# Designing an antibody Fv against a viral PadR domain protein

The target is the viral Transcription regulator PadR N-terminal domain-containing protein.

Target sequence: MRLIPQDWRELSALERDVLVGFAAHDEPTTTYQIYTEVNPEKDPNSVYKPARKLKEKGYLEQVAEGDENYEGDPVQITDKGRDLVKQAVVDPALKVK

Starting Fv, numbered sequentially along each chain: VH: QVQLVQSGAEVKKPGSSVKVSCKASGGTLSVYPVSWVRQAPGQGLEWMGWIHIGELKTNYAQKFQGRVIITADESSNTAYMELNSLKSEDTAVYYCAKPEFDPSKPREPLTGNETDIWGQGTMVTVSS VL: DIVLTQTPLSLPVSLGDQASISCRSSQSLLRSDGNNMLHWYLQKPGQSPKLLIYKASNRASGVPDRFSGSGSGTDFTLKISRVEAEDLGVYFCSQDLTRKSQTFGAGTKLELK

Folding the sequences together gives this model.
């Protein structure tokens, strides 16, 4: 049985949602794309600010500049971020004993 | 309908600074760049730079690099342009502008920096 | 920087005339997605510029069909089939090929003879 990581507990609810959103992508994507998937009915600031904080914490990284359109720069989850999501997302069927 | 409302006209002395505000109503600024463009009396349009408020990313025209600072306040839906070390040739009307995205229009969202919503302009006069 | 050269700089007309304005770019404005990132604006006296044509040939919302844009790569044209009094003002072309910069042509003043 795994305990919920302290690093996960220190993320806001929005930061957790955004990090999981990026973890669902195998390829780099934009913060705009995550906004459309995570909070389609809400203020975009509820996704852009958490995404910047996740980059500061080393869970997301920019991989290129998005020079041709407004969608922004390509971003991907780091190995650190993906490992945190895996540790924090517990399969209920894996309850020990 | 999205509207951009700018702060009022200013009269400044050479060597001072000016900070012009641009507040959006009826829509958000966070997703798309806000550009700043100026126009000296009787002259053409001159792009100064833009900010992507959501990404907190800026780009400045080479001519203004080092003198212009473009910022934003996400919570008030407001962009700002500050121009330092003012000279008489900085006398101009200063505009903010952004792309319009309306799902009923044939344009794709995030189509570039083509601007179709402009603020009313802010006259900045630099005189001794 | 990409330079846009407009011709003519002044275009005297009579109402009902056809008008044609040229914009030439120092480098191709054809983006990798096939769009030409060249736009046209009209600025009437005392007003902010207003978008007329985007991506070379698409009319903005509310723009009459007497306005048309054409061209590709480096050479672009704005045409007005029948000039009306409300069409008088200064026309600018603009490019935004990348997010890093935007430039404008010097403008063409459409005015009565």
């Amino acid at each position: 049985m795994r305990l919920i990581p302290q690093d996960w507990r220190e993320l806001s609810a929005l930061e957790r949602d955004v990090l999981v959103g990026f973890a669902a992508h195998d390829e780099p994507t934009t913060t705009y794309q995550i906004y459309t998937e995570v909070n389609p009915e809400k203020d975009p600031n509820s996704v852009y600010k958490p995404a910047r904080k996740l980059k500061e914490k080393g869970y997301l990284e920019q991989v290129a500049e998005g020079d041709e359109n407004y969608e922004g720069d390509p971003v991907q989850i780091t190995d650190k971020g993906r490992d945190l999501v895996k540790q924090a997302v517990v399969d209920p069927a894996l309850k020990v004993k | 309908q999205v509207q951009l409302v700018q702060s009022g006209a200013e009269v400044k002395k050479p060597g001072s600074s000016v900070k012009v505000s641009c507040k959006a109503s009826g829509g958000t600024l966070s997703v798309y760049p806000v550009s700043w463009v100026r126009q000296a009396p009787g002259q053409g349009l001159e792009w100064m730079g833009w900010i992507h408020i959501g990404e907190l990313k800026t780009n400045y025209a080479q001519k203004f690099q080092g003198r212009v600072i473009i910022t934003a306040d996400e919570s008030s839906n407001t962009a700002y342009m500050e121009l330092n070390s003012l000279k008489s040739e900085d006398t101009a009307v200063y505009y903010c502008a952004k792309p319009e995205f309306d799902p009923s229009k044939p344009r794709e969202p995030l189509t570039g920096n083509e601007t179709d919503i402009w603020g009313q302009g802010t006259m900045v006069t630099v005189s001794s | 920087d990409i330079v846009l050269t407009q011709t003519p700089l002044s275009l005297p007309v009579s109402l009902g005339d056809q008008a044609s304005i040229s914009c030439r770019s120092s480098q191709s404005l054809l983006r990798s997605d096939g769009n030409n990132m060249l736009h046209w604006y009209l600025q009437k006296p005392g007003q902010s510029p207003k978008l007329l044509i985007y991506k070379a040939s698409n009319r903005a919302s509310g723009v009459p069909d007497r306005f048309s844009g054409s061209g590709s790569g480096t050479d672009f044209t704005l045409k007005i089939s029948r000039v009306e009094a409300e069409d008088l003002g200064v026309y600018f072309c603009s490019q935004d090929l990348t997010r890093k910069s935007q430039t404008f042509g010097a403008g063409t003043k459409l005015e009565l003879k």

All structures and changes in binding described here come from computation, not experiment.

## VH Asn113 to Ile, VL Arg31 to Tyr

This design is expected to be a weaker binder than the starting baseline. VH Ile113 in CDR-H3 still rests against target Tyr70, but VL Tyr31 in CDR-L1 loses arginine's contact with target Glu68, and the pose shifts. Removing a positive charge beside this acidic loop may contribute.

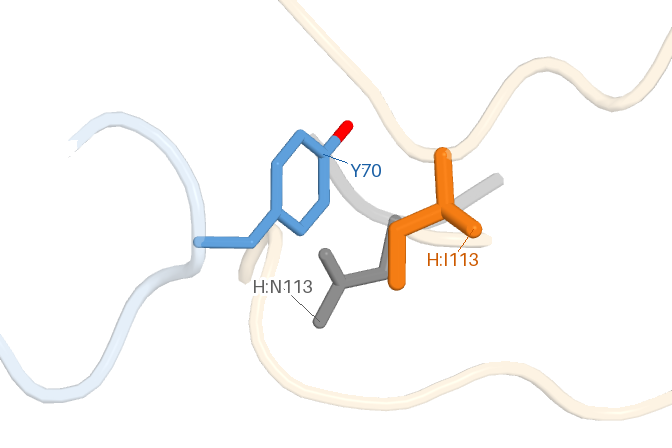
VH Asn113 to Ile near target Tyr70, with the old side chain gray, the new orange and target residues blue. Each close-up shows one of several predicted models, with close polar atoms joined by dashes; the text goes by what most predictions agree on, which may be fewer bonds.

## VH Gly54 to Val, VL Arg99 to Pro

The pair is predicted to impair binding. VH Val54 in CDR-H2 keeps the backbone hydrogen bond to target Arg52. In CDR-L3, VL Pro99 lies against target Glu68, Asn69 and Tyr70, but gives up arginine's hydrogen bonds to target Gly66 and Asp67 and its salt bridge to Asp73. Proline has neither a charge nor a backbone NH, a plausible source of the loss.

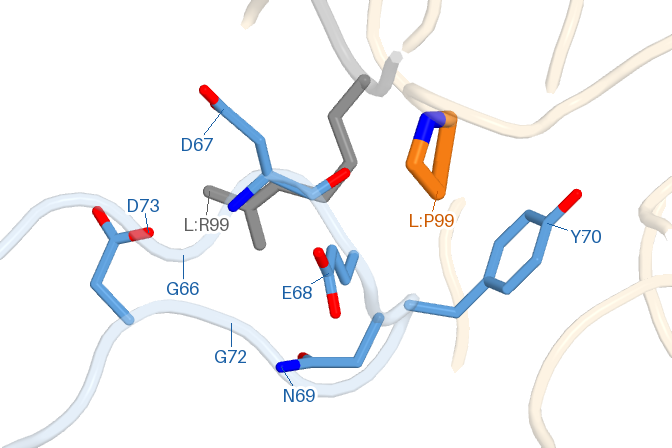
VL Arg99 to Pro beside the target loop from Gly66 to Asp73.

## VH Thr111 to Ser, VH Glu114 to Asp

These conservative CDR-H3 edits rank about level with the baseline. Neither original residue has a steady target contact, and of the replacements only VH Ser111 grazes target Tyr70.

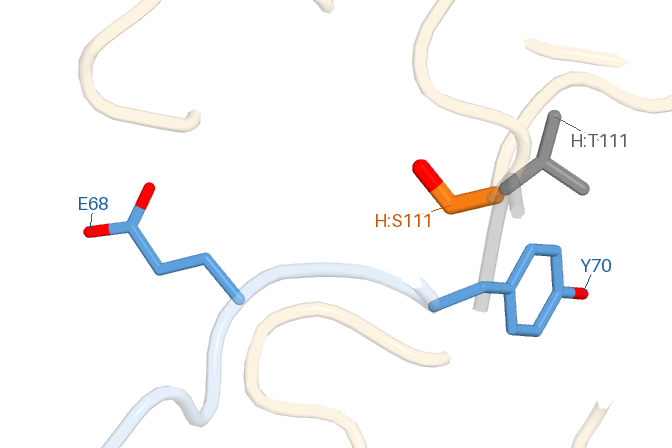
VH Thr111 to Ser with target Glu68 and Tyr70.

## VH Ser30 to Arg, VH Gly54 to Lys

The design comes out far behind in the prediction, with no reliable pose. In the baseline, VH Ser30 in CDR-H1 hydrogen-bonds to target Asn45, and the VH Gly54 backbone to target Arg52. Long, positive side chains may crowd this helix or be repelled by its basic residues.

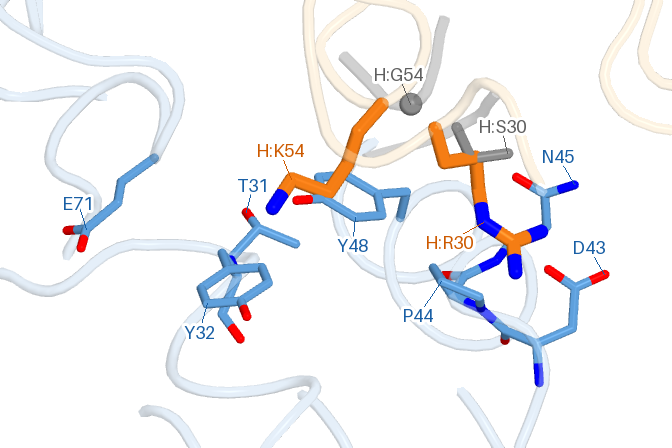
VH Ser30 to Arg and Gly54 to Lys, overlaid on the baseline pose near target Asn45 and Tyr48.

## VH Glu55 to Met, VH Gly112 to Glu

This combination is computed to be strongly unfavorable, and its placement is uncertain. VH Glu55 normally leans on target Tyr48, close to the like-charged Asp73, while VH Gly112 has no steady contact. Any relief of repulsion seems outweighed, perhaps by the new acid in CDR-H3.

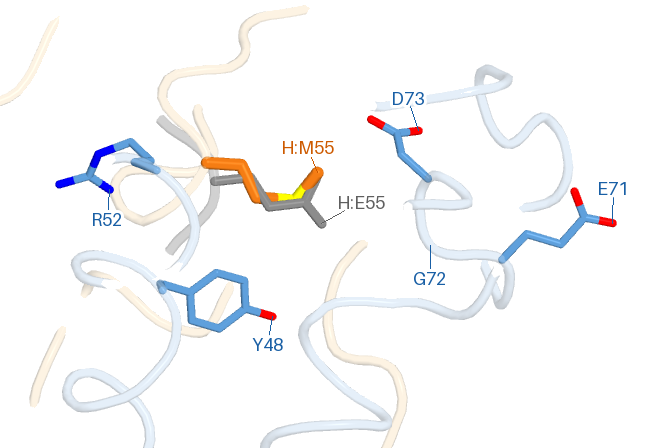
VH Glu55 to Met with target Tyr48, Arg52 and Asp73.

## VH Thr111 to Gly, VH Gly112 to Gln

Predicted binding is essentially unchanged. Neither position engages the target steadily before or after, which may explain the tolerance, although VL Arg99 loses its salt bridge to target Asp73.

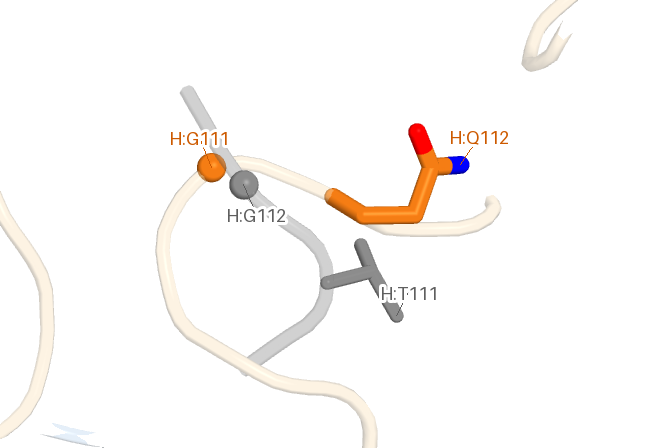
VH Thr111 to Gly and Gly112 to Gln, with the baseline overlaid on the new pose.

## VH Ile53 to Lys, VH Gly54 to Ser

The design ranks far lower and cannot be placed with confidence. Both original residues sit by target Arg52, VH Ile53 brushing it and VH Gly54 bonding to it. Lysine could repel that arginine, and serine could disturb a turn that suits glycine.

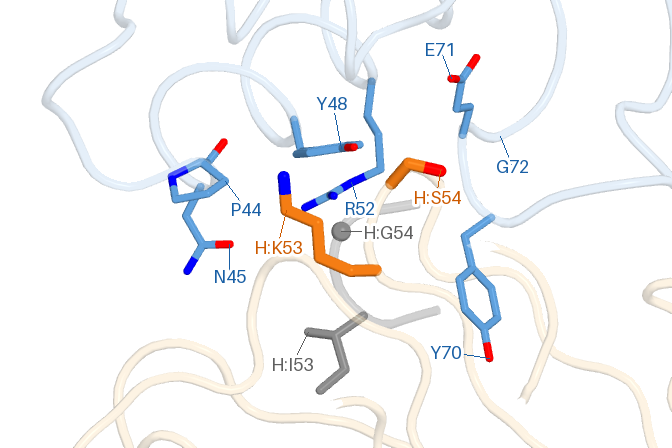
VH Ile53 to Lys and Gly54 to Ser, overlaid on the baseline pose near target Tyr48 and Arg52.

## VH Ile53 to Val, VH Gly112 to Ser

These edits are computed to be about neutral. VH Val53 remains a branched hydrophobic residue skimming target Arg52, and VH Ser112, like glycine, finds no steady partner.

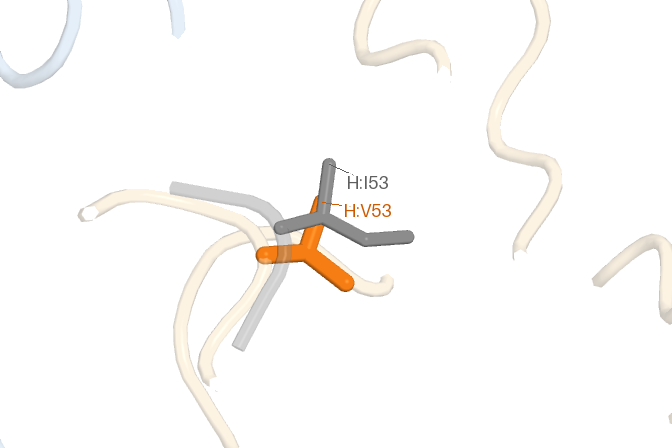
VH Ile53 to Val, with no target residue near enough to draw.

## VL Ser32 to Asp, VL Thr98 to Ser

The prediction is roughly a tie. VL Asp32 loses serine's hydrogen bond to target Glu68, and VL Ser98 loses threonine's packing against target Asp67, suggesting that these contacts contribute little.

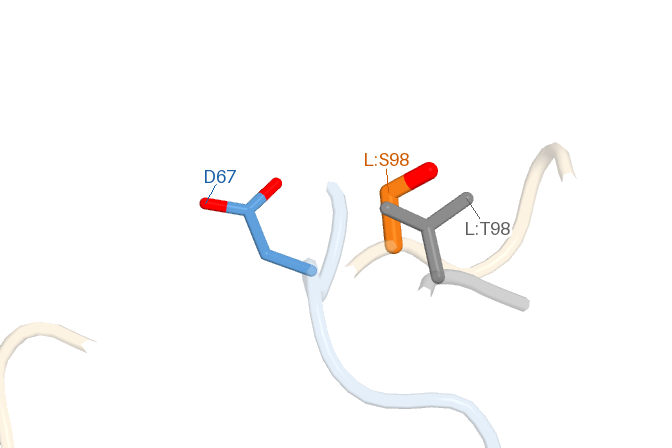
VL Thr98 to Ser with target Asp67.

## VH Leu110 to Met, VH Asn113 to Gln

This design is expected to bind about as well as the baseline. Both CDR-H3 positions stop packing against target Tyr70, and VH Met110 only brushes target Tyr32 and Glu71. The original packing appears dispensable.

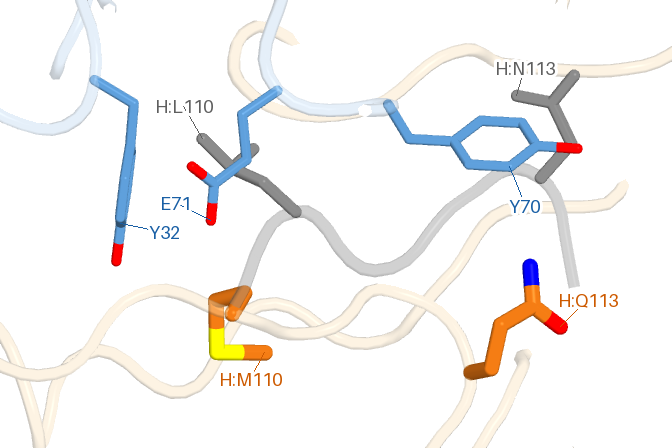
VH Leu110 to Met and Asn113 to Gln near target Tyr32, Tyr70 and Glu71, with the baseline overlaid on the new pose.

## VH Pro99 to Lys, VL Gln102 to Ile

Together these edits are predicted to improve binding, and the design becomes the baseline. Neither position, in CDR-H3 and CDR-L3 respectively, has a steady target contact before or after. Elsewhere, VH Phe101 gains packing against target Pro44, and the VH Pro106 backbone hydrogen-bonds to target Tyr32. The benefit may come from reshaping CDR-H3, but neither edit can be credited alone.

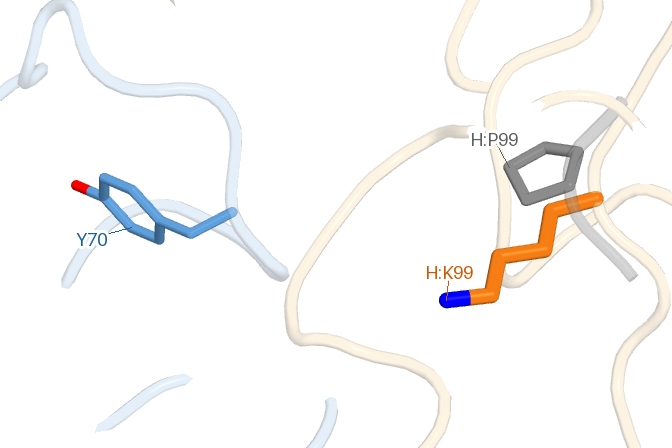
VH Pro99 to Lys with target Tyr70.

## VH Gly54 to Ser, VL Asp96 to Arg

A much weaker binder is expected, and no dependable pose emerges. In the new baseline, VH Gly54 and VL Asp96 make backbone hydrogen bonds to target Arg52 and Asn69, respectively. Either larger replacement might distort its loop.

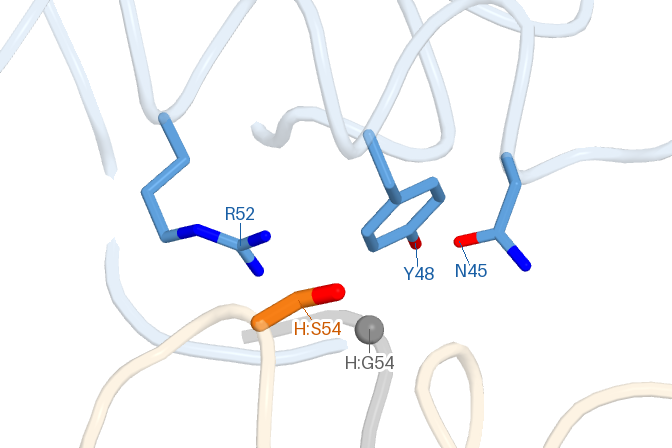
VH Gly54 to Ser with target Asn45, Tyr48 and Arg52.

## VH Tyr32 to Phe, VH Pro106 to Ile

This design comes out ahead in the prediction, and both edits join the baseline. VH Phe32 in CDR-H1 meets target Tyr70, where the original tyrosine had no steady contact. VH Ile106 keeps the backbone bond to target Tyr32 and adds packing against target Tyr35, Thr36 and Pro40. Burying more nonpolar surface at either site probably helps.

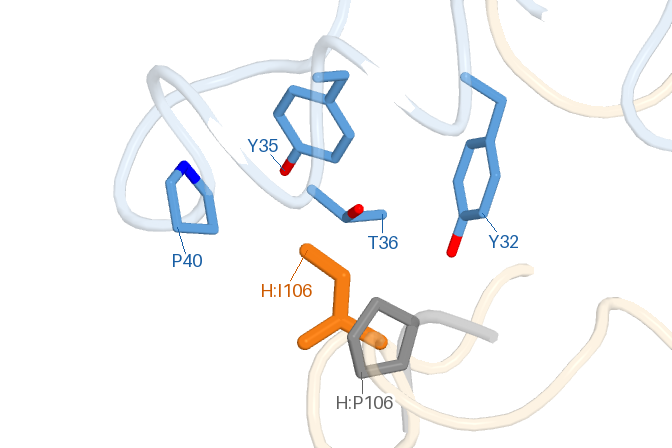
VH Pro106 to Ile with target Tyr32, Tyr35, Thr36 and Pro40.

## VH Leu56 to Asp, VL Asp96 to Ile

The pair ranks far lower than the updated baseline. VH Asp56 lies against target Arg52 as leucine did, without gaining a salt bridge. VL Ile96 loses aspartate's hydrogen bond to target Tyr70, which a nonpolar side chain cannot supply. Either edit could be responsible.

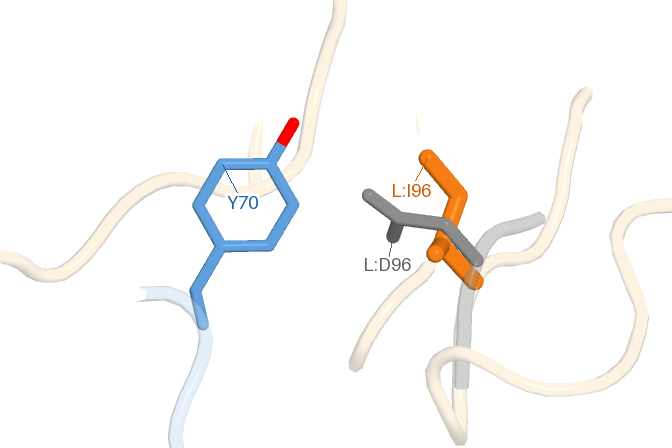
VL Asp96 to Ile with target Tyr70.

## VH Glu114 to Tyr, VL Asp96 to Ser

These edits are predicted to impair binding severely. VH Tyr114 makes a new contact with target Tyr70, while VL Ser96 loses the hydrogen bond to it. The pose shifts and VH Ile106 leaves target Pro40, so the added aromatic packing may come at the expense of the wider fit.

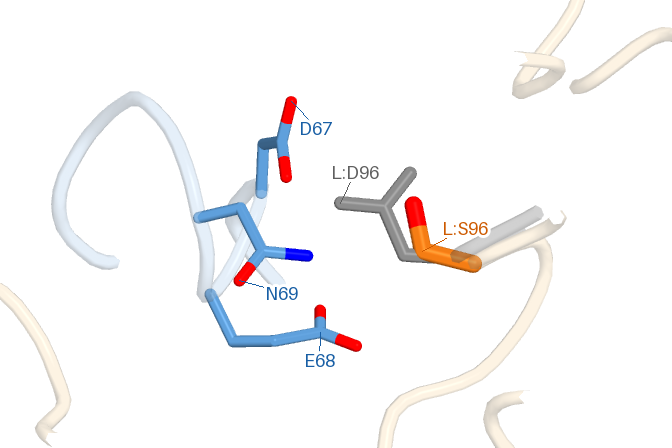
VL Asp96 to Ser near target Asp67, Glu68 and Asn69, with the baseline overlaid on the new pose.

## VH His52 to Asn, VL Arg31 to Trp

The combination is computed to be unfavorable. VH Asn52 in CDR-H2 loses the packing of histidine against target Tyr48. VL Trp31 still touches target Glu68 but lacks arginine's charge and its hydrogen bond to that residue's backbone. Both losses may matter.

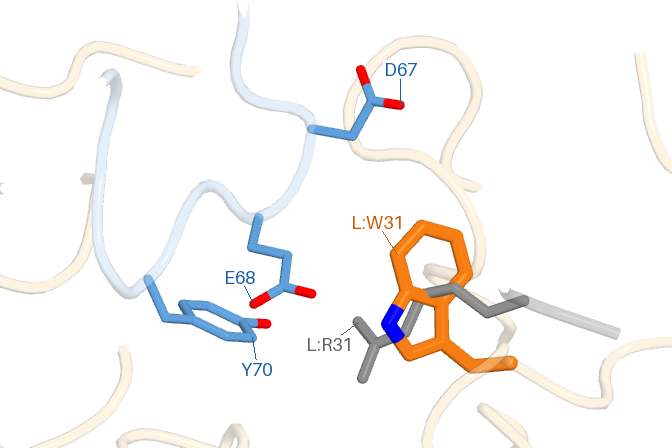
VL Arg31 to Trp with target Asp67, Glu68 and Tyr70.

## VH Thr28 to Ile, VH Glu55 to Asn

The design falls far behind in the prediction, with its pose unresolved. In the baseline, VH Thr28 in CDR-H1 hydrogen-bonds to target Asp43, and VH Glu55 to the backbone of target Asp73. Isoleucine has no hydroxyl, and asparagine may be too short to stand in for glutamate.

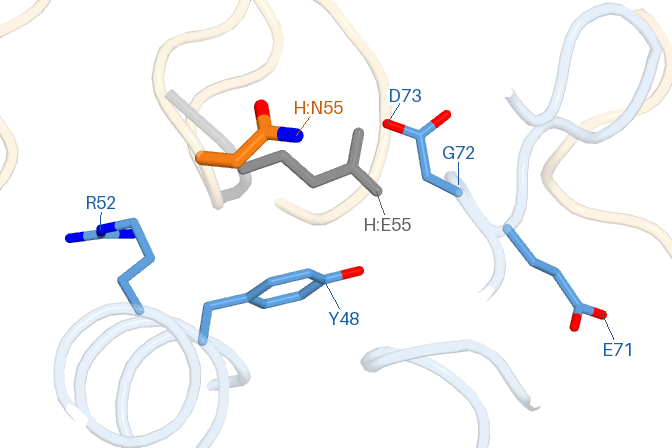
VH Glu55 to Asn, overlaid on the baseline pose near target Tyr48, Gly72 and Asp73.

## The final design

The best design carries VH Tyr32 to Phe, VH Pro99 to Lys, VH Pro106 to Ile and VL Gln102 to Ile. It is expected to be a much stronger binder than the start, and its interface is modelled with moderate confidence.

Final sequence: VH: QVQLVQSGAEVKKPGSSVKVSCKASGGTLSVFPVSWVRQAPGQGLEWMGWIHIGELKTNYAQKFQGRVIITADESSNTAYMELNSLKSEDTAVYYCAKKEFDPSKIREPLTGNETDIWGQGTMVTVSS VL: DIVLTQTPLSLPVSLGDQASISCRSSQSLLRSDGNNMLHWYLQKPGQSPKLLIYKASNRASGVPDRFSGSGSGTDFTLKISRVEAEDLGVYFCSQDLTRKSITFGAGTKLELK

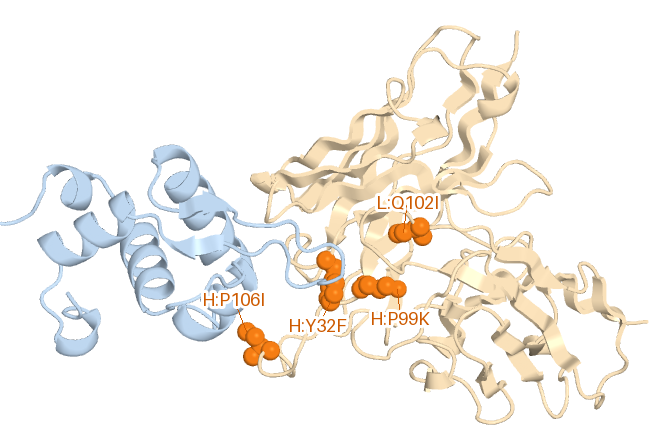
The final complex, with the target pale blue, the binder pale orange and the edited side chains as orange spheres.

## What the target wants from a binder

Because edits come in pairs, preferences at single positions are inferences. The predictions favor nonpolar packing, with VH Ile106 against target Tyr35, Thr36 and Pro40, and rings at VH Phe32 and His52 against target Tyr70 and Tyr48. VH Lys99 with VL Ile102 seems to help indirectly.

Along the target's acidic loop from Glu65 to Asp73, they favor arginines at VL 31 and 99, alongside hydrogen-bonding acids at VL Asp96 and VH Glu55. Near target Asp43, Asn45 and Arg52, they favor small residues: the hydroxyl-bearing VH Thr28 and Ser30, and VH Gly54.

Every design replacing VH Gly54, VH Glu55, VL Arg31 or VL Asp96 ranks lower, so the predictions argue against those edits, and against adding positive charge near target Arg52. VH 110 to 114 tolerates several modest edits, but with no predicted gain.